# Mutating a minibinder against a flavodoxin family protein

The starting design was a helical minibinder of 78 residues, modelled against a flavodoxin family protein from Pseudomonadota.

Target sequence: MNTLVLTAHPNLASSSVNRMWFNALSTVEGVTTRDLMAVGGPEMQFDPAVEQALLREADRIVLQFPFYWYSTPPVLKAWLDQVLLVGFAYGPGGTQLHGKELMLVVSTGGPAESYQSDGINSFSMLEFLAPFQQTALMVGMTYLPPFVLHSAMSRDRTRLNSQ

Starting binder: GVVIKLSDHAKRALAKFTEIFSDFAEEIIEEMKNDENVSDEDIEEEKEYLRDMFMQLSEGLLVLVNEEYREFYRKMNQ

The binder's first helix lay along the target helix bearing Met20, Trp21 and Ala24. Its second reached across to the target strand holding Phe147 and Leu149, and its third sat by target Pro145 and Arg60. All structures and effects here were computed, and none was confirmed by experiment.

Each candidate was made from the current lead, the best design up to that point. Mutations always refer to the binder.

## p.Phe24Leu, p.Leu57Phe and p.Tyr73Ile

Binder Phe24 rested on target Ser16 and Met20, and binder Leu57 on target Val17, Trp21 and Leu149. Binder Tyr73 lay against target Pro145 and Phe147 and hydrogen-bonded to the Pro146 backbone. Against the target, this candidate showed a predicted loss in affinity and was dropped. Leu24 kept the old contacts and Phe57 added target Asn18 and Ala152, but Ile73 held nothing steadily. Losing that ring may have mattered, though the mutations were not separated.

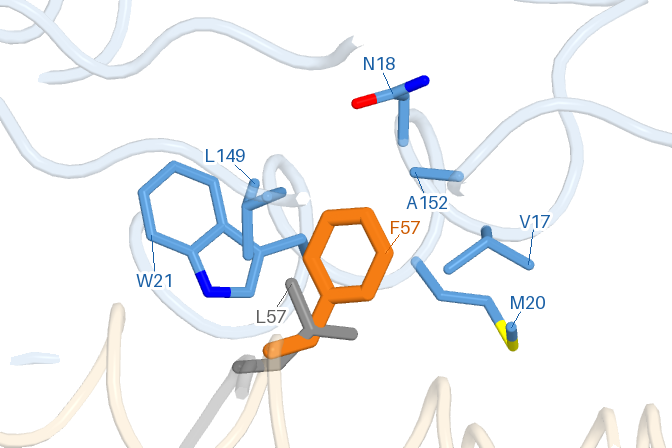
The p.Leu57Phe site, old side chain gray and new orange, with target residues including Val17, Trp21 and Leu149 in blue. Here and below, any dashes link polar atoms that lie close in one sampled model; the discussion ignores those that don't recur across predictions.

## p.Val65Asn

Binder Val65 only grazed target Val28. The mutation was predicted to destabilize the complex, so the starting design stayed. Asn65 found no steady partner, and the first helix lost several contacts. Perhaps a polar residue here disturbed how the helices sat.

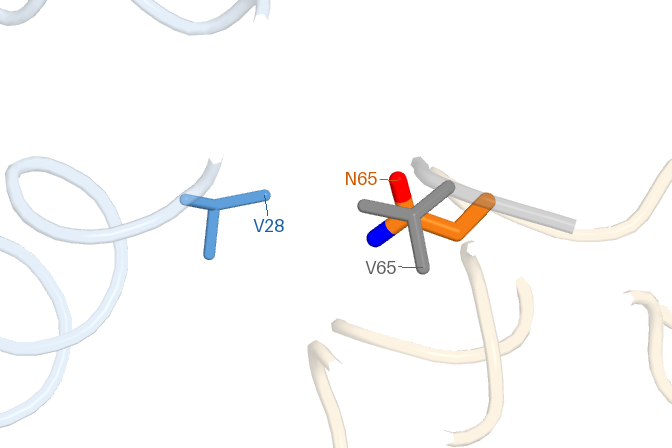
The p.Val65Asn site with target Val28.

## p.Arg70Leu

Binder Arg70 pressed against target Arg60, bringing two positive charges together. This candidate was predicted to bind more strongly and became the current lead. Leu70 settled on target Leu144. The likely benefit was twofold: a repulsion disappeared, and a hydrophobic side chain met a hydrophobic neighbour.

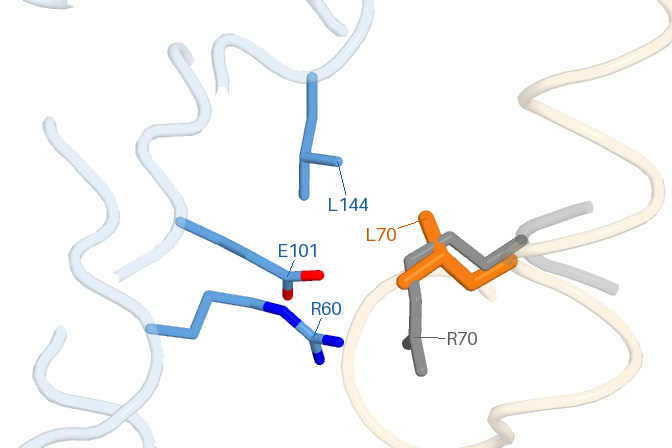
The p.Arg70Leu site with target Arg60, Glu101 and Leu144.

## p.Asn37Arg

Binder Asn37 sat in a loop, with no lasting target contact. The binder bearing arginine there was expected to engage the target about as tightly as the current lead, and was not kept. Arg37 merely brushed target Gln163. A salt bridge appeared between binder Glu46 and target Arg155, without evident benefit.

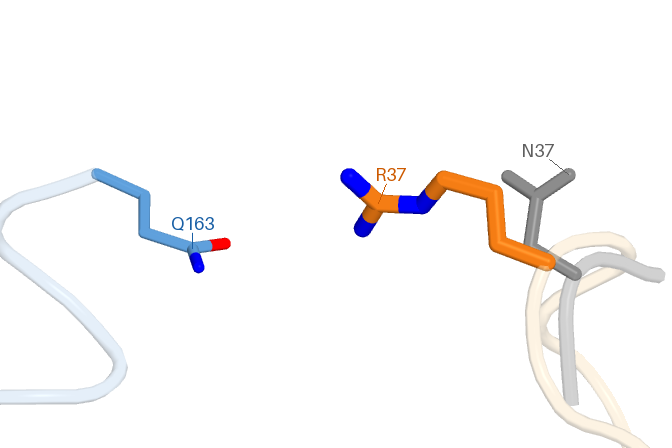
The p.Asn37Arg site with target Gln163.

## p.Leu70Ala

Binder Leu70 rested on target Leu144. Set against the current lead, the alanine candidate had inferior predicted binding and was discarded. Ala70 made no steady contact, and binder Glu67 lost its salt bridge to target Arg60. Alanine is uncharged too, so leucine's advantage probably included its reach into the hydrophobic surface.

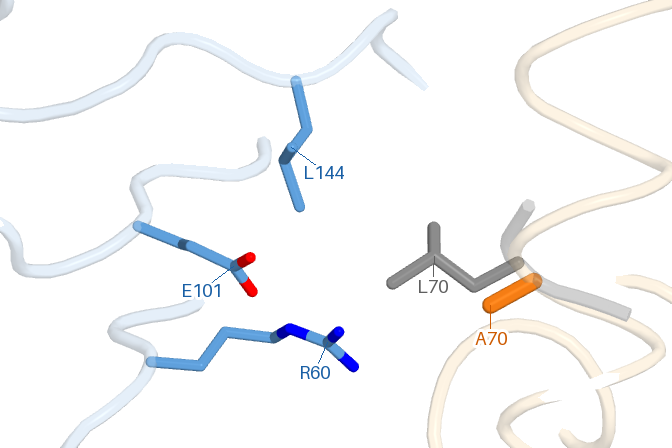
The p.Leu70Ala site with target Arg60, Glu101 and Leu144.

## p.Ile20Met, p.Glu36Gly and p.Tyr73Phe

Binder Ile20 touched target Met20, while binder Glu36 lay in a loop clear of the target. Binder Tyr73 covered target Met103, Pro145 and Phe147 and bonded to the Pro146 backbone. The candidate brought a predicted gain in affinity, and all three mutations were carried forward. Binder Met20 still met target Met20, and Gly36 remained out of contact. Phe73 kept the ring's contacts and leaned on target Pro146 in place of the hydrogen bond. The hydroxyl seemed dispensable, but no single mutation could be credited.

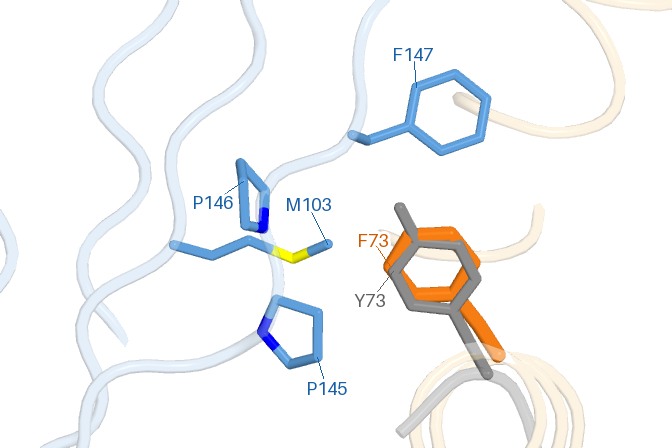
The p.Tyr73Phe site with target Met103, Pro145, Pro146 and Phe147.

## p.Met20Tyr

Binder Met20 lay against the target's own Met20. Tyrosine left the modelled stability of the complex essentially unchanged, so methionine stayed. The ring touched the same partner, suggesting that this spot accepted bulky side chains of different shapes.

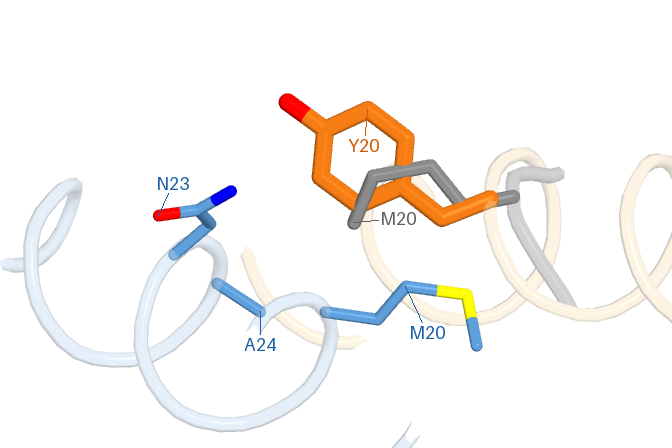
The p.Met20Tyr site with target Met20, Asn23 and Ala24.

## p.Leu70Tyr, p.Phe73Ile and p.Arg74Gln

In the third helix, Leu70 contacted target Arg60, Met103 and Leu144; Phe73 covered target Met103 and Pro145 through Phe147; and Arg74 touched target Leu144. This binder was predicted to bind far more weakly than the current lead and was rejected. Tyr70 retained target Met103 and Leu144, and Gln74 moved to target Pro145, but Ile73 lost all steady contact. A short, branched side chain probably could not replace the flat ring, although the other mutations may have contributed.

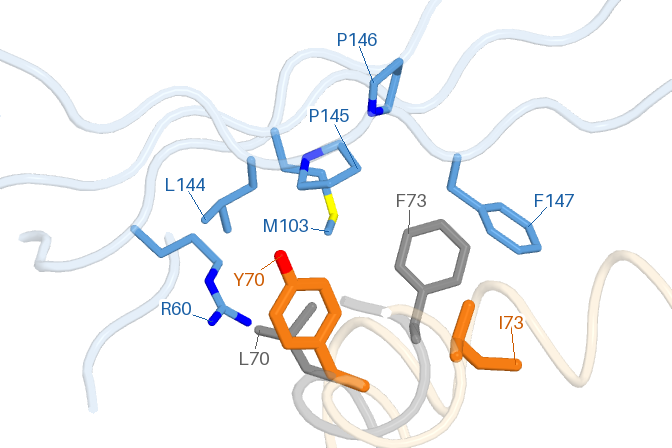
The p.Leu70Tyr and p.Phe73Ile sites with target residues including Met103, Leu144, Pro145 and Phe147.

## p.Ala13Glu, p.Leu61Phe and p.Asn77Glu

Binder Ala13 skimmed target Ala24, Thr27 and Val28; binder Leu61 rested on target Ala24 and Leu25; and binder Asn77 touched target Pro145. The candidate engaged the target about as tightly as the current lead in the prediction, and was set aside. Glu13 had no steady partner, Phe61 added target Val28, and Glu77 stayed on the proline. Contacts elsewhere came and went, so small effects may have cancelled.

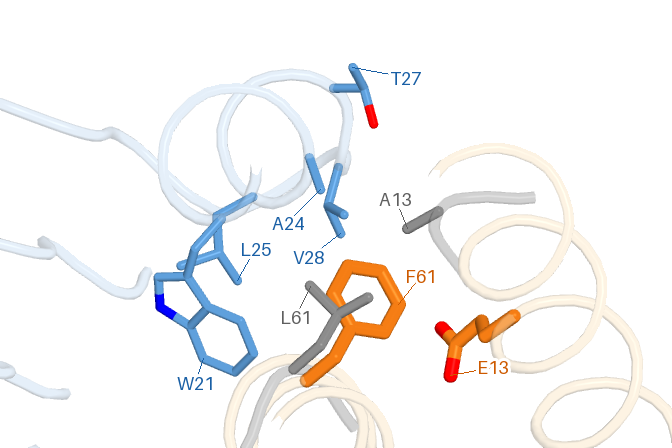
The p.Leu61Phe and p.Ala13Glu sites with target Trp21, Ala24, Leu25, Thr27 and Val28.

## p.Gly60Leu

Binder Gly60, having no side chain, scarcely reached target Trp21 and Phe147. With leucine there, predicted binding was superior, and this candidate became the current lead. Leu60 nestled against target Trp21, Val105 and Phe147. It probably filled a hydrophobic hollow that glycine had left empty. Leucine also favors a helix more than glycine does, which may have helped.

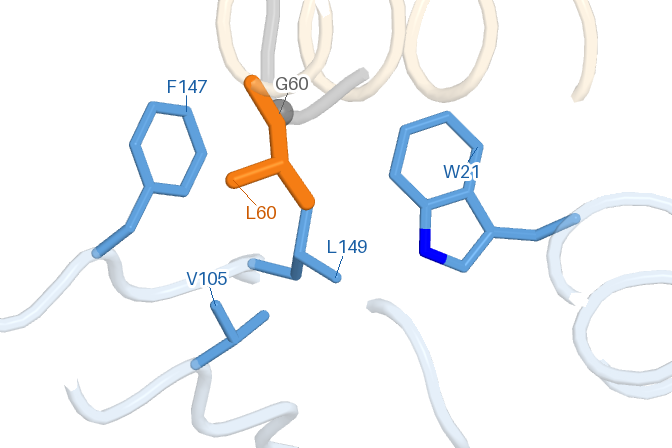
The p.Gly60Leu site with target Trp21, Val105, Phe147 and Leu149.

## p.Phe17Leu, p.Phe24Trp and p.Glu46Leu

Binder Phe17 lay on target Met20, Trp21 and Ala24, and binder Phe24 on target Ser16, Val17 and Met20. Binder Glu46 grazed target Arg155. The combination gave a computed loss in affinity and went no further. Trp24 kept its neighbours and added a hydrogen bond to target Ser16, while Leu46 still only grazed the arginine. Leu17 hardly reached the old ring's partners, a plausible but unisolated cause.

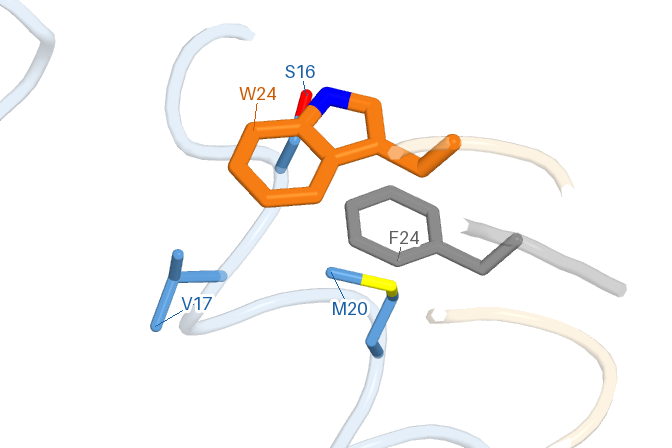
The p.Phe24Trp site with target Ser16, Val17 and Met20.

## p.Ile28Val, p.Glu59His and p.Glu67Asp

Binder Ile28 brushed target Ser16 and Arg157, binder Glu59 leaned on target Phe147, and binder Glu67 formed a salt bridge with target Arg60. The complex was predicted to be about as stable as before, and the current lead stood. His59 stayed on the phenylalanine, while Val28 and the shorter Asp67 made no steady contact. The salt bridge apparently contributed little, unless another mutation offset its loss.

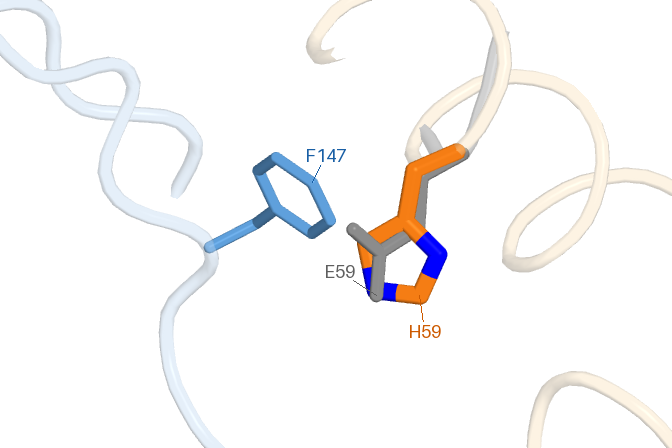
The p.Glu59His site with target Phe147.

## p.Glu46Lys, p.Tyr49Ile and p.Phe73Val

Binder Glu46 lay at the edge of target Arg155, and binder Tyr49 rested on target Ala152, hydrogen-bonding to its backbone. Binder Phe73 covered target Met103, Pro145 and Phe147. This binder was expected to bind more weakly and was not retained. None of the new side chains held a steady contact, and binder Leu70 and Asn77 lost their partners too. Removing two aromatic rings was the likeliest cause, though lysine near an arginine could also have hurt.

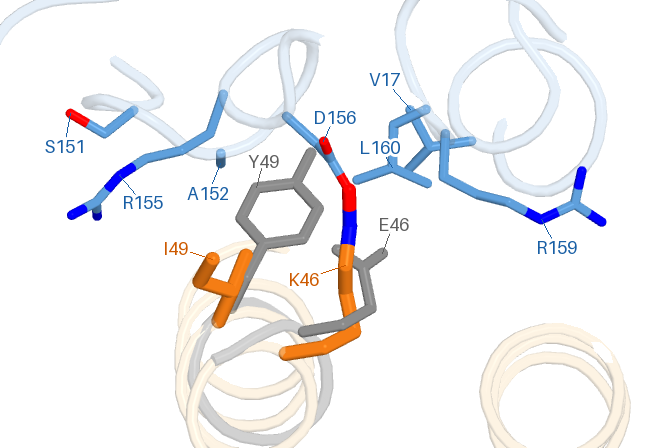
The p.Tyr49Ile and p.Glu46Lys sites with target residues including Ser151, Ala152 and Arg155.

## p.Phe21Tyr, p.Ile28Leu and p.Leu70Met

Binder Phe21 touched target Met20, binder Ile28 skimmed target Ser16 and Arg157, and binder Leu70 rested on target Leu144. The candidate was modelled as holding the target about as tightly as the current lead, which remained in place. Tyr21 and Met70 kept their predecessors' partners, while Leu28 had none. Methionine seemed to supply the same hydrophobic reach as leucine.

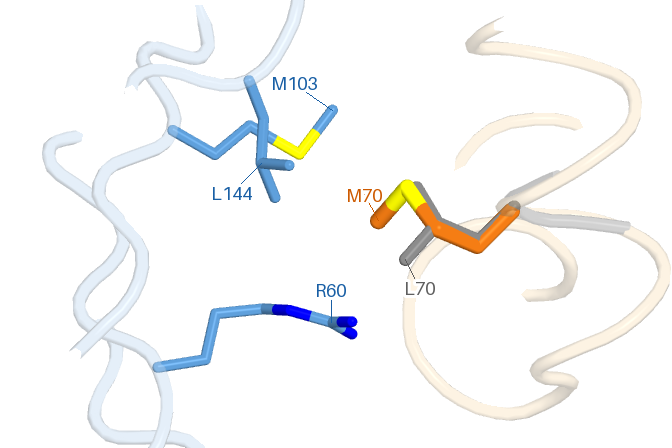
The p.Leu70Met site with target Arg60, Met103 and Leu144.

## p.Lys16Asn

Binder Lys16 lay against target Thr27. The asparagine candidate was practically indistinguishable from the current lead in predicted binding and was not adopted. Asn16 hydrogen-bonded to the same threonine. At the rim of an interface such a bond competes with water, which may explain the lack of gain.

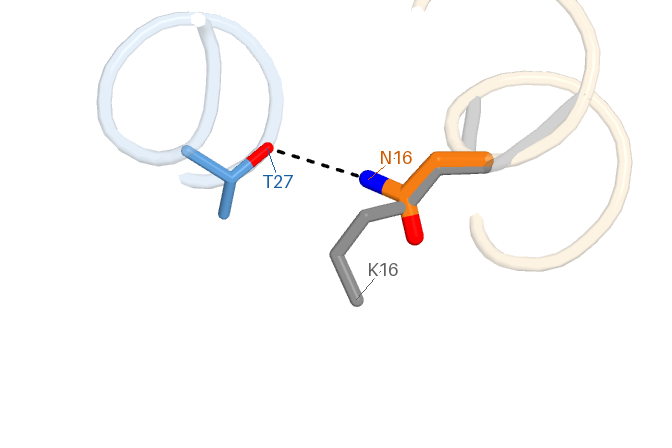
The p.Lys16Asn site with target Thr27.

## p.Gln56Phe

Binder Gln56 rested on target Leu149 and hydrogen-bonded to the His150 backbone. Phenylalanine produced a predicted loss in affinity, so glutamine stayed. Phe56 still touched target Leu149 but could not form the bond, and binder Leu57 lost its contact with that leucine. The exposed target backbone probably needed a polar partner more than extra hydrophobic bulk.

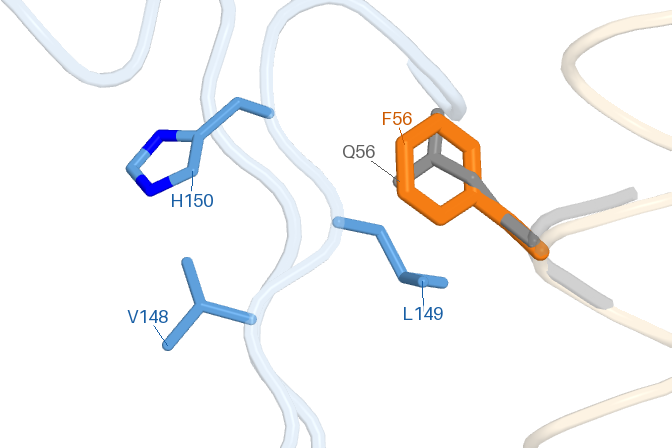
The p.Gln56Phe site with target Val148, Leu149 and His150.

## p.Glu45Gln

Binder Glu45 made only glancing contact with target Arg155. The mutation left the computed stability of the complex much the same and was not kept. Gln45 had no steady partner, suggesting that the charge had done little here.

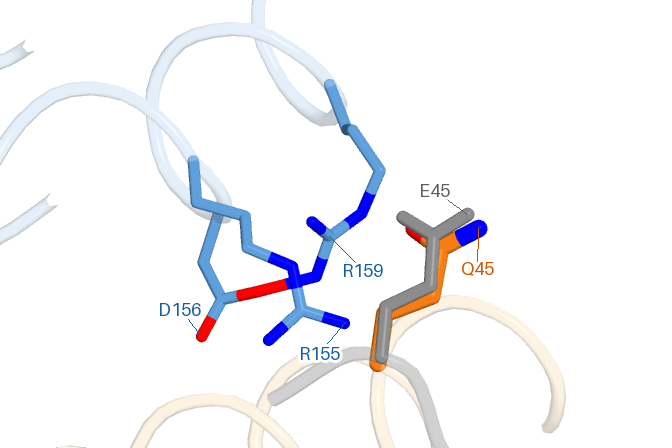
The p.Glu45Gln site with target Arg155, Asp156 and Arg159.

## What this target wanted from a binder

The best design was the candidate that introduced p.Gly60Leu, carrying p.Ile20Met, p.Glu36Gly, p.Arg70Leu and p.Tyr73Phe with it. Its predicted binding was far better than the starting design's, and its interface was modelled with confidence.

Final binder: GVVIKLSDHAKRALAKFTEMFSDFAEEIIEEMKNDGNVSDEDIEEEKEYLRDMFMQLSELLLVLVNEEYLEFFRKMNQ

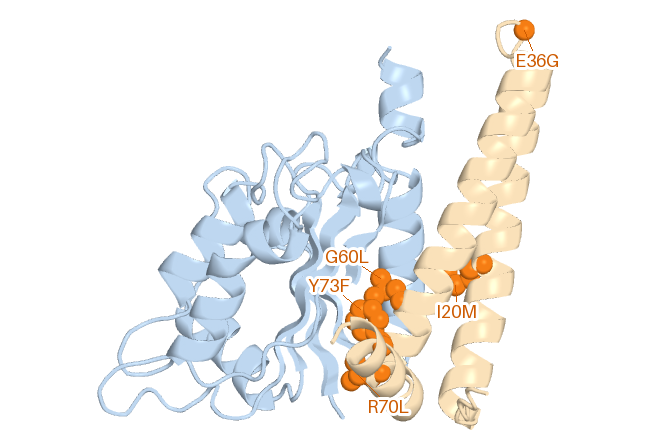
The final complex, target pale blue and binder pale orange, with side chains that differ from the start as orange spheres.

The predictions favored hydrophobic side chains long enough to reach the target's nonpolar surface. The clearest cases were leucine at binder position 60, against target Trp21, Val105 and Phe147, and leucine at position 70, against target Leu144. Methionine appeared to serve at 70 as well, whereas alanine and arginine fared worse.

They also favored an aromatic ring at binder position 73, over target Met103, Pro145 and Phe147. Every candidate with isoleucine or valine there lost ground, though always alongside other mutations. More tentative evidence supported keeping binder Phe17 on the target helix and binder Tyr49 by target Ala152.

Among polar contacts, the predictions favored glutamine at binder position 56, bonded to the target His150 backbone, while lone mutations at peripheral positions 16, 37 and 45 changed little. They argued against asparagine at binder position 65, phenylalanine at 56, shrinking the hydrophobic anchors, and placing a positive charge beside target Arg60.